# Mutating a minibinder against a Myxococcota DUF4334 domain-containing protein

Target sequence: MNTKDFLSLSRSELRSLLENGHPIDPGALDDSEYRGVSLGLPAPIVAMTWLTFRKTFRRDPTTGALRGWNVRMQQAGLDGPREPMCDARGKPRCFGFYEVRDGRAYDMPVAARHGLVIDYNLAGENGRLDPIRLGRDPLVSLDEGRVDRLLGWTYLDLGLARVGTPSYFLLEREGPLSYVP

Starting minibinder, 69 residues: NSSIKLTSKQLLTLIIIAATAIIETIKLIEENKGKDDKKVFILQETLRFLIIILHSFIEYGIKAVKEEN

A model of the two together, with the target as the first chain:
């Protein structure tokens, strides 16, 4: 299945891939960046916002925790150049900071506790009132023992309730980090 | 799987608030496009989140109706 084929999968098919996905060694993610492809959202919304983005992973040298952020990307389609959108200072626009934890520490509304969870509430870089802090992304590998292709999904943690969303994403490994904010 | 149960009135209110916020966010994106890139980035990130929330409210309502039948 190539990248474009993922865009035609139903949410039921994406959920099956997530639940049948494989564990990820978090050590294999350190110092890496991935091309992200948004899945499951309506096409007009994707067109008004983004199809492609970047997700990153970096071990915090002080705490040892695996952390990361999202980067806004120029929208050039799946086959176009992969260049970040930059702020007025010429730096990549980073947003949605997170810490990565073992999935077994979470009650999630999906059978993917064997993977990892991207936790947006554990990163102080997000504003105190930023609603992204409610987000949790279960993350699995599509290929056993490899980290080339990962599949993620977003649910919201409202405290007493966990609410599933339609948002899935494919991550394709690109290499070492090109920028640290 | 939510442990919180919303009344139909509460759910409808949340859907209306989310839809209204989406419409206003789209208007602001259009007004600021090509003028204030930082504001447009923030608004696009906001729109994305609001759409996700609206869809989640609608899915909650669909599940609640199915469970009543």
């Amino acid at each position: 299945m190539n990248t474009k084929d993922f865009l035609s999968l139903s949410r039921s098919e994406l959920r099956s891939l997530l639940e049948n996905g494989h564990p990820i060694d978090p050590g294999a993610l350190d110092d890496s960046e991935y091309r992200g492809v948004s899945l499951g959202l309506p096409a007009p919304i994707v067109a008004m916002t983004w199809l492609t983005f970047r997700k990153t992973f970096r071990r915090d040298p002080t705490t040892g925790a695996l952390r990361g952020w999202n980067v806004r990307m120029q929208q050039a389609g799946l086959d176009g150049p992969r260049e970040p959108m930059c702020d007025a200072r010429g730096k990549p626009r980073c947003f949605g900071f997170y810490e990565v934890r073992d999935g077994r520490a979470y009650d999630m509304p999906v059978a993917a506790r064997h993977g990892l969870v991207i936790d947006y509430n554990l990163a102080g870089e997000n504003g105190r009132l930023d609603p992204i802090r409610l987000g949790r992304d279960p993350l699995v590998s599509l290929d056993e023992g490899r980290v080339d292709r990962l599949l993620g999904w977003t649910y919201l943690d409202l405290g007493l309730a966990r609410v599933g969303t339609p948002s899935y994403f494919l991550l394709e490994r690109e290499g070492p980090l090109s920028y640290v904010p | 799987n939510s442990s919180i149960k919303l009344t139909s009135k509460q759910l409808l209110t949340l859907i209306i608030i989310a839809a209204t916020a989406i419409i206003e966010t789209i208007k602001l994106i259009e007004e600021n496009k090509g003028k204030d890139d930082k504001k447009v980035f923030i608004l696009q990130e906001t729109l994305r989140f609001l759409i996700i929330i609206l869809h989640s409210f609608i899915e909650y309502g669909i599940k609640a109706v199915k469970e009543e039948n």

The site on this DUF4334 domain-containing protein mixes nonpolar residues (Leu41, Ile45, Met48, Trp50, Phe95, Pro131, Leu156) with charged ones, including Arg11, Arg72 and Arg93. The binder lays its second helix across this surface, while its N-terminal loop sits beside target Leu160 and Ala161. Every structure and outcome here is computed, with nothing measured experimentally.

Mutations always refer to the binder, and each mutant is built on and compared with the best design so far.

## p.Ser3Ile

This mutant ranks about level with the start and is not kept. Ser3, in the binder's N-terminal loop, has no stable contact, and isoleucine only grazes target Leu160, so the extra nonpolar surface seems to find little use.

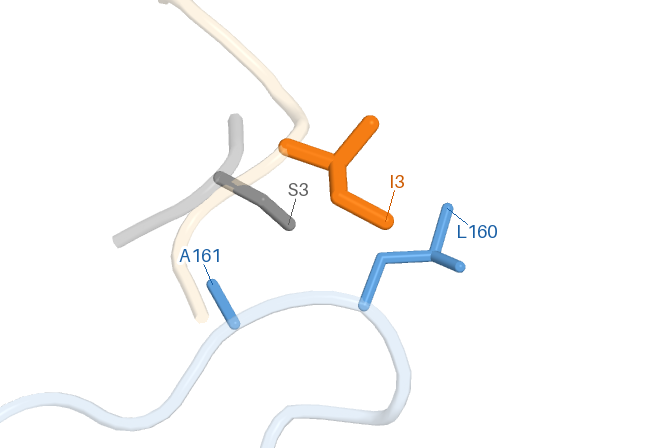
p.Ser3Ile, with the old side chain in gray, the new one in orange, and target Leu160 and Ala161 in blue. The close-ups each come from a single predicted structure, whose polar contacts are dashed; a bond that most other predictions lack is treated as absent in the text.

## p.Leu47Asn + p.Ile52Asn + p.Ser56Leu

The calculation strongly disfavors this trio and yields no reliable pose. In the starting helix, Leu47 rests on target Met48 and Thr49, Ile52 meets target Thr165 and Ser167, and Ser56 hydrogen-bonds to the backbone of target Gly164. Making two packing residues polar and removing a hydroxyl could each hurt, but their effects cannot be separated.

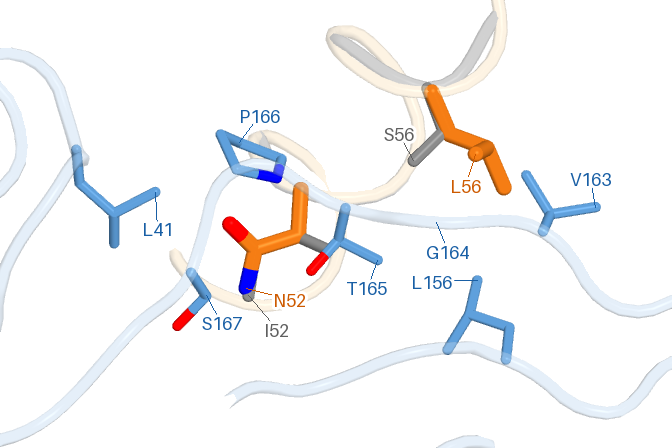
p.Ile52Asn and p.Ser56Leu, overlaid on the earlier pose, near target Gly164, Thr165 and Ser167.

## p.Glu59Asp

The ranking hardly moves, so Glu59 stays. This second-helix glutamate forms a salt bridge with target Arg11, which the shorter aspartate loses. That bridge apparently contributes little here.

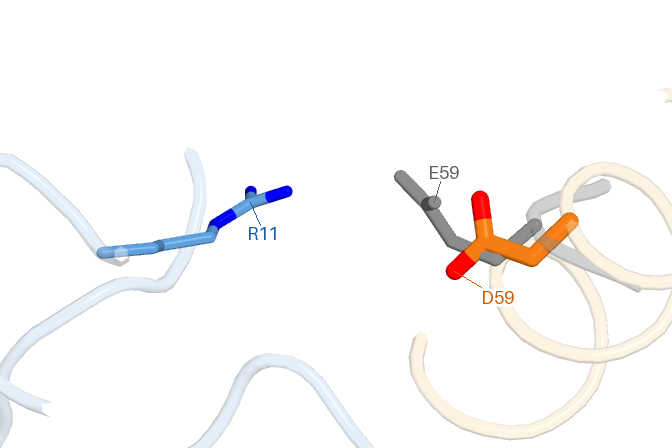
p.Glu59Asp beside target Arg11.

## p.Arg48Trp + p.His55Phe + p.Ser56Leu

This mutant ranks lower. All three helix positions originally make hydrogen bonds to the target: Arg48 to Ser38, Thr49 and the Trp50 backbone, His55 to Arg11, and Ser56 to the Gly164 backbone. Their replacements offer only packing, with Trp48 against target Trp50 and Ser167, and binder Glu45 also loses its bridge to target Arg93. The new bulk probably fails to repay the lost polar contacts.

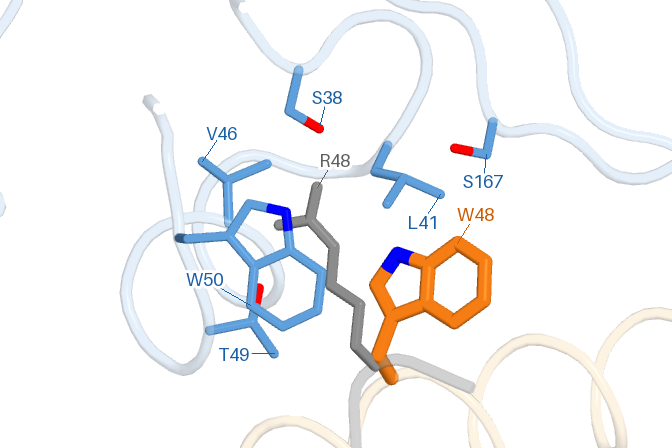
p.Arg48Trp among target Ser38, Thr49, Trp50 and Ser167.

## p.Glu45Asp

The result is roughly a tie, and the start is retained. On the second helix, Glu45 pairs with target Arg72 and Arg93, whereas aspartate bridges only to Arg72. The pose shifts, bringing binder Thr46 and Leu50 onto target Pro131, which may offset the loss.

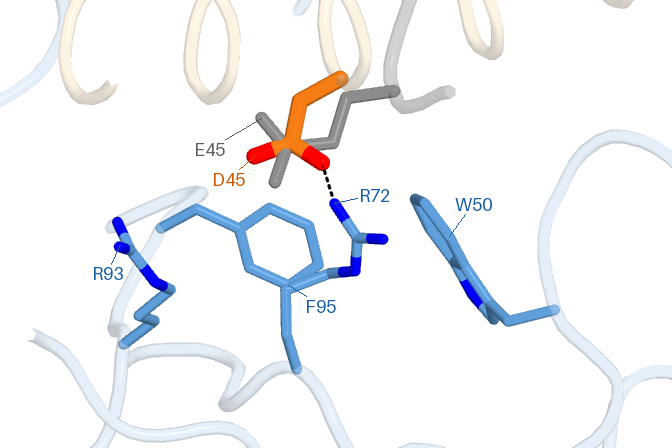
p.Glu45Asp with target Trp50, Arg72, Arg93 and Phe95.

## p.Ser2Phe + p.Arg48Val

The pair is disfavored by the calculation. Phe2 in the binder's loop finds no lasting partner. Val48 still touches target Thr49 and Trp50 but cannot make arginine's hydrogen bonds, and the bridge from Glu45 to target Arg93 disappears again. Those losses are a plausible cause, though neither mutation is tested alone.

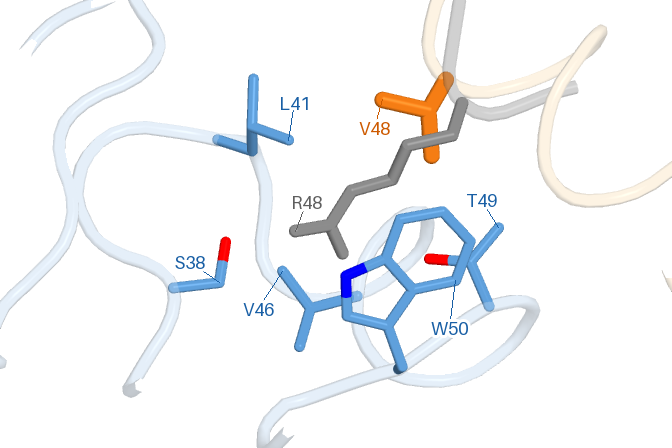
p.Arg48Val near target Ser38, Thr49 and Trp50.

## p.Arg48Trp + p.Ser56Asn

This combination ranks far lower. With no dependable pose, there are no new contacts to interpret. Both original helix residues hydrogen-bond to the target, so changing them together may unsettle the helix at two points.

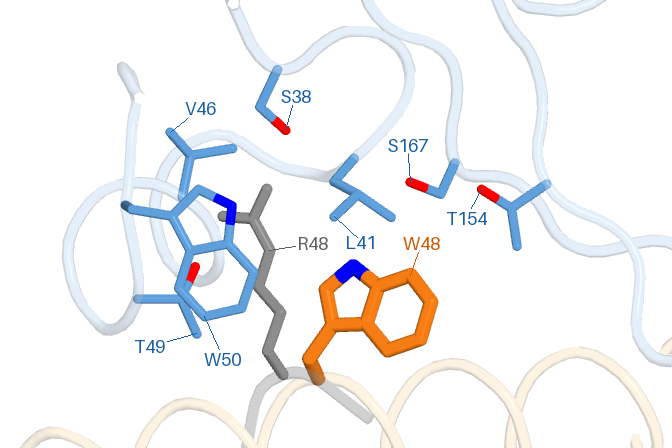
p.Arg48Trp with target Ser38, Leu41, Trp50 and Thr154.

## p.Ser3Trp + p.Arg48Val + p.His55Glu

These mutations are heavily disfavored, and the binder cannot be placed with confidence. Loop residue Ser3 has no firm contact to lose, so the likelier culprits are the loss of Arg48's hydrogen bonds and of His55's fit against target Arg11 and Pro166. An acid near target Arg11 looks complementary, but does not rescue this mutant.

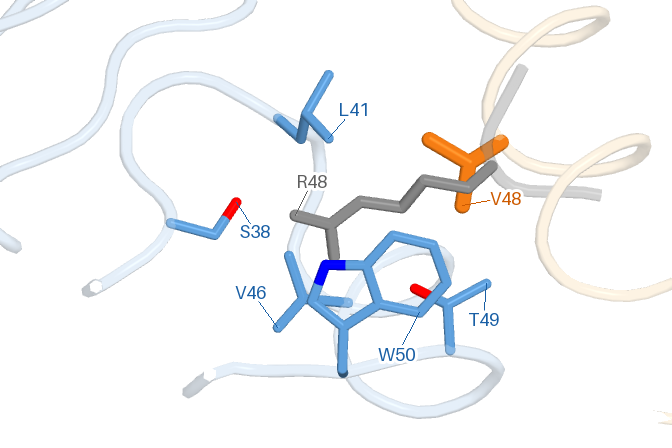
p.Arg48Val among target Leu41, Val46, Thr49 and Trp50.

## p.Gln44Glu + p.Glu45Met

The mutant ranks about the same and is set aside. These helix neighbors give up hydrogen bonds to target Met48 and Arg72 and salt bridges to target Arg72 and Arg93, and both now lie against target Trp50. Binder Phe41 moves onto target Trp50 and Phe95, suggesting that aromatic packing compensates in this setting.

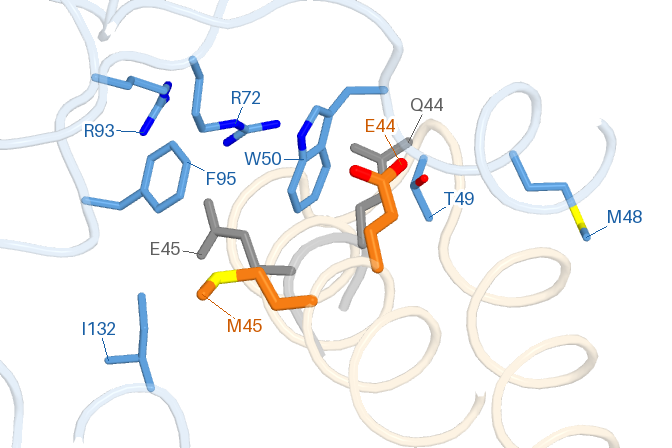
p.Gln44Glu + p.Glu45Met near target Thr49, Trp50, Arg72 and Arg93.

## p.Asn1Trp

This mutant ranks higher and becomes the best design so far. At the binder's N terminus, Asn1 only brushes target Pro109 and Arg162, while tryptophan settles against target Val163. Giving the loose end a hydrophobic contact plausibly explains the gain.

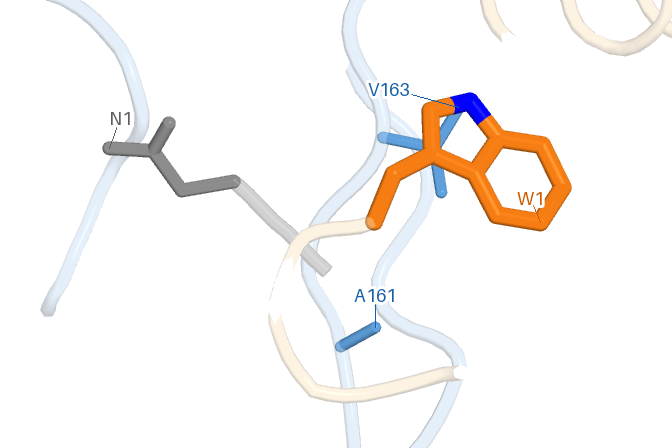
p.Asn1Trp near target Ala161 and Val163, with the old binder overlaid on the new pose.

## p.Trp1Leu

The calculation has no real preference, so Trp1 stays. Leucine reaches the same target Val163, which suggests that the contact needs nonpolar surface but no aromatic ring.

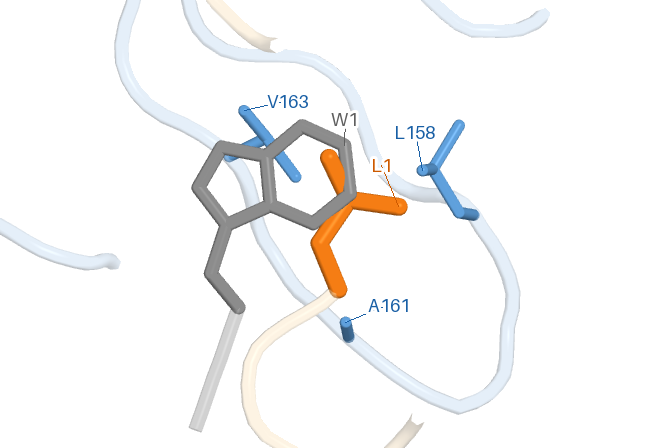
p.Trp1Leu beside target Leu158, Ala161 and Val163.

## p.Ser2Gly + p.Thr46Gln

The pair is strongly favored by the calculation, and both mutations carry forward. On the second helix, Thr46 has no persistent contact, but the longer Gln46 hydrogen-bonds to target Asp130 and lies against both it and Pro131. The pose shifts: binder Asp37 gains a salt bridge to target Arg93, Phe41 reaches target Phe95, and Trp1 leaves target Val163.

Gln46 offers the more visible explanation, since neither serine nor glycine at position 2 holds a contact. Still, glycine could help by freeing the loop, so the credit belongs to the pair.

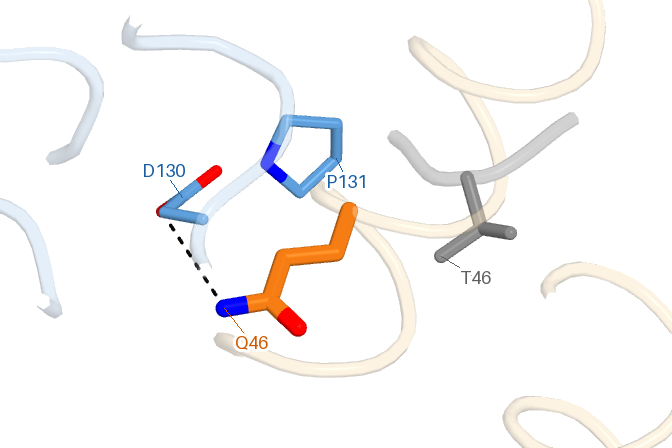
p.Thr46Gln beside target Asp130 and Pro131.

## p.Arg48Ala

The ranking is essentially unchanged, and Arg48 is retained. In the shifted pose, arginine hydrogen-bonds to the backbone of target Met48 but sits near the like-charged target Arg72. Alanine keeps the packing against target Thr49 and Trp50, so relief from repulsion may balance the lost bond. The earlier position 48 mutants begin from another pose and carry other mutations, so they do not establish a need for arginine.

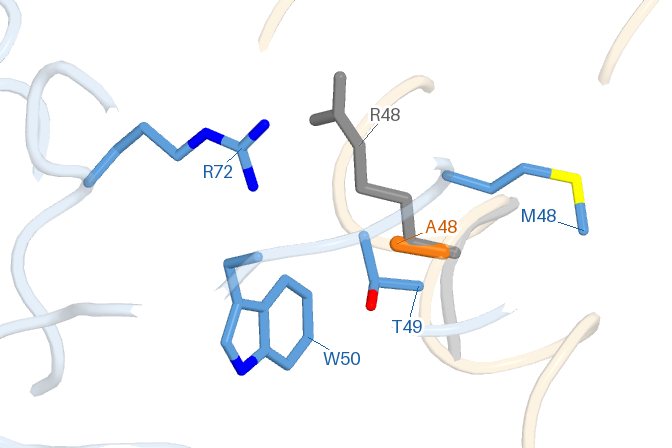
p.Arg48Ala with target Met48, Thr49, Trp50 and Arg72.

## p.Glu45Tyr

This single mutation ranks much lower. Glu45 pairs with target Arg72 and leans on target Phe95, whereas tyrosine touches target Ile132 in a different binding pose. A bulky neutral ring apparently cannot take the acid's place in the existing arrangement.

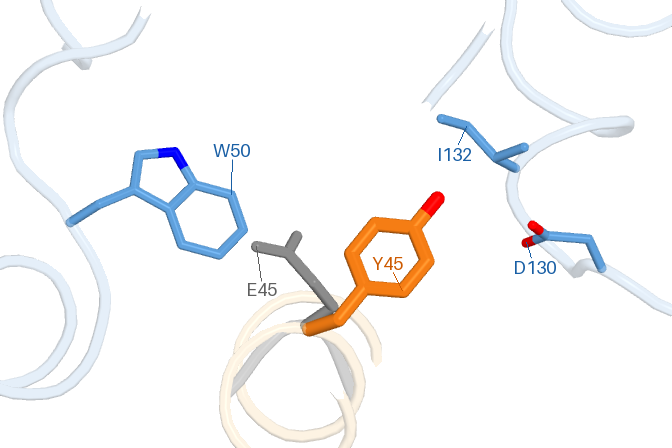
p.Glu45Tyr near target Trp50, Asp130 and Ile132, with the old binder overlaid on the new pose.

## p.Trp1Asn + p.Ser56Thr + p.Tyr60Glu

The triple mutant ranks higher and takes over as the best design so far. Its direct contacts explain little. Trp1 by now only skims the target, as does Asn1. On the helix, Thr56 meets target Thr165 just as serine does, and position 60 remains marginal near target Val163.

The gain may instead come from the binder's loop, where Ser3 now hydrogen-bonds to the backbone of target Arg162 and Ile4 pairs backbone to backbone with target Leu160. Some helix contacts are lost, and no one mutation can be singled out.

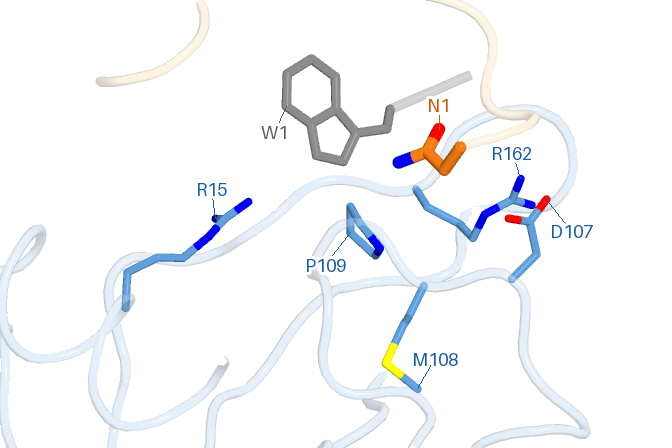
p.Trp1Asn near target Asp107, Met108, Pro109 and Arg162.

## p.Glu45Met + p.Lys63Glu

The calculation sharply disfavors this mutant, and it is dropped. Met45 trades the salt bridge with target Arg72 for contact with target Trp50, the pose shifts, and the new hydrogen bonds from binder Ser3 and Ile4 vanish. Methionine is tolerated earlier alongside p.Gln44Glu, so the acid may matter more in the current pose. Helix position 63 has no stable contact either way, but an effect of its charge reversal cannot be excluded.

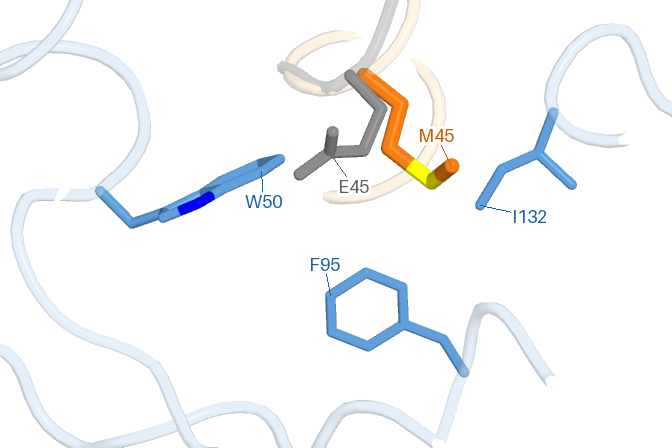
p.Glu45Met near target Trp50, Phe95 and Ile132, with the old binder overlaid on the new pose.

## The overall best: p.Ser2Gly + p.Thr46Gln + p.Ser56Thr + p.Tyr60Glu

Final sequence: NGSIKLTSKQLLTLIIIAATAIIETIKLIEENKGKDDKKVFILQEQLRFLIIILHTFIEEGIKAVKEEN

This design ranks far higher than the start, and its interface is predicted with confidence. Position 1 is back to asparagine.

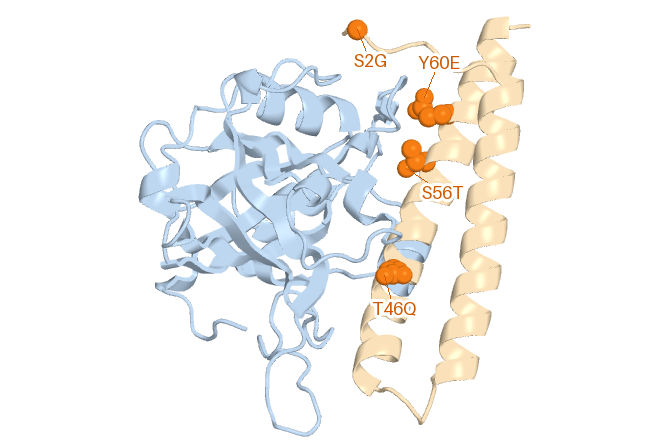
The final complex, with the target pale blue, the binder pale orange, and side chains that differ from the start as orange spheres.

## What this target wants from a binder

The predictions favor a helix with a broad hydrophobic face. Binder Phe41 covers target Met85 and Phe95, Phe49 fits against target Pro131, Ile132 and Leu156, and Ile53 and Phe57 also meet target Leu156. Binder Ile51 and Ile52 cover the target patch formed by Leu41, Ile45, Met48 and Trp50. Most of these binder positions are never mutated, so their role is inferred from the modelled contacts.

Around that face, the favored designs place an acid at 45 against target Arg72 and a glutamine at 46 that reaches target Asp130, with Asp37 pairing with target Arg93. They keep a small hydroxyl side chain at 56, and the best one ties its N-terminal loop to target Leu160 and Arg162 through backbone hydrogen bonds. A hydrophobic residue at position 1 appears useful while it can reach target Val163. Shortening Glu59 in the starting pose, or Arg48 in the shifted one, makes little predicted difference.

The calculations argue against tyrosine at 45, and suggest caution about removing that acid at all in the later pose. They also disfavor the combinations that make helix packing residues polar or replace several hydrogen-bonding residues at 48, 55 and 56 at once. Whenever the pose moves, recheck which contacts still matter.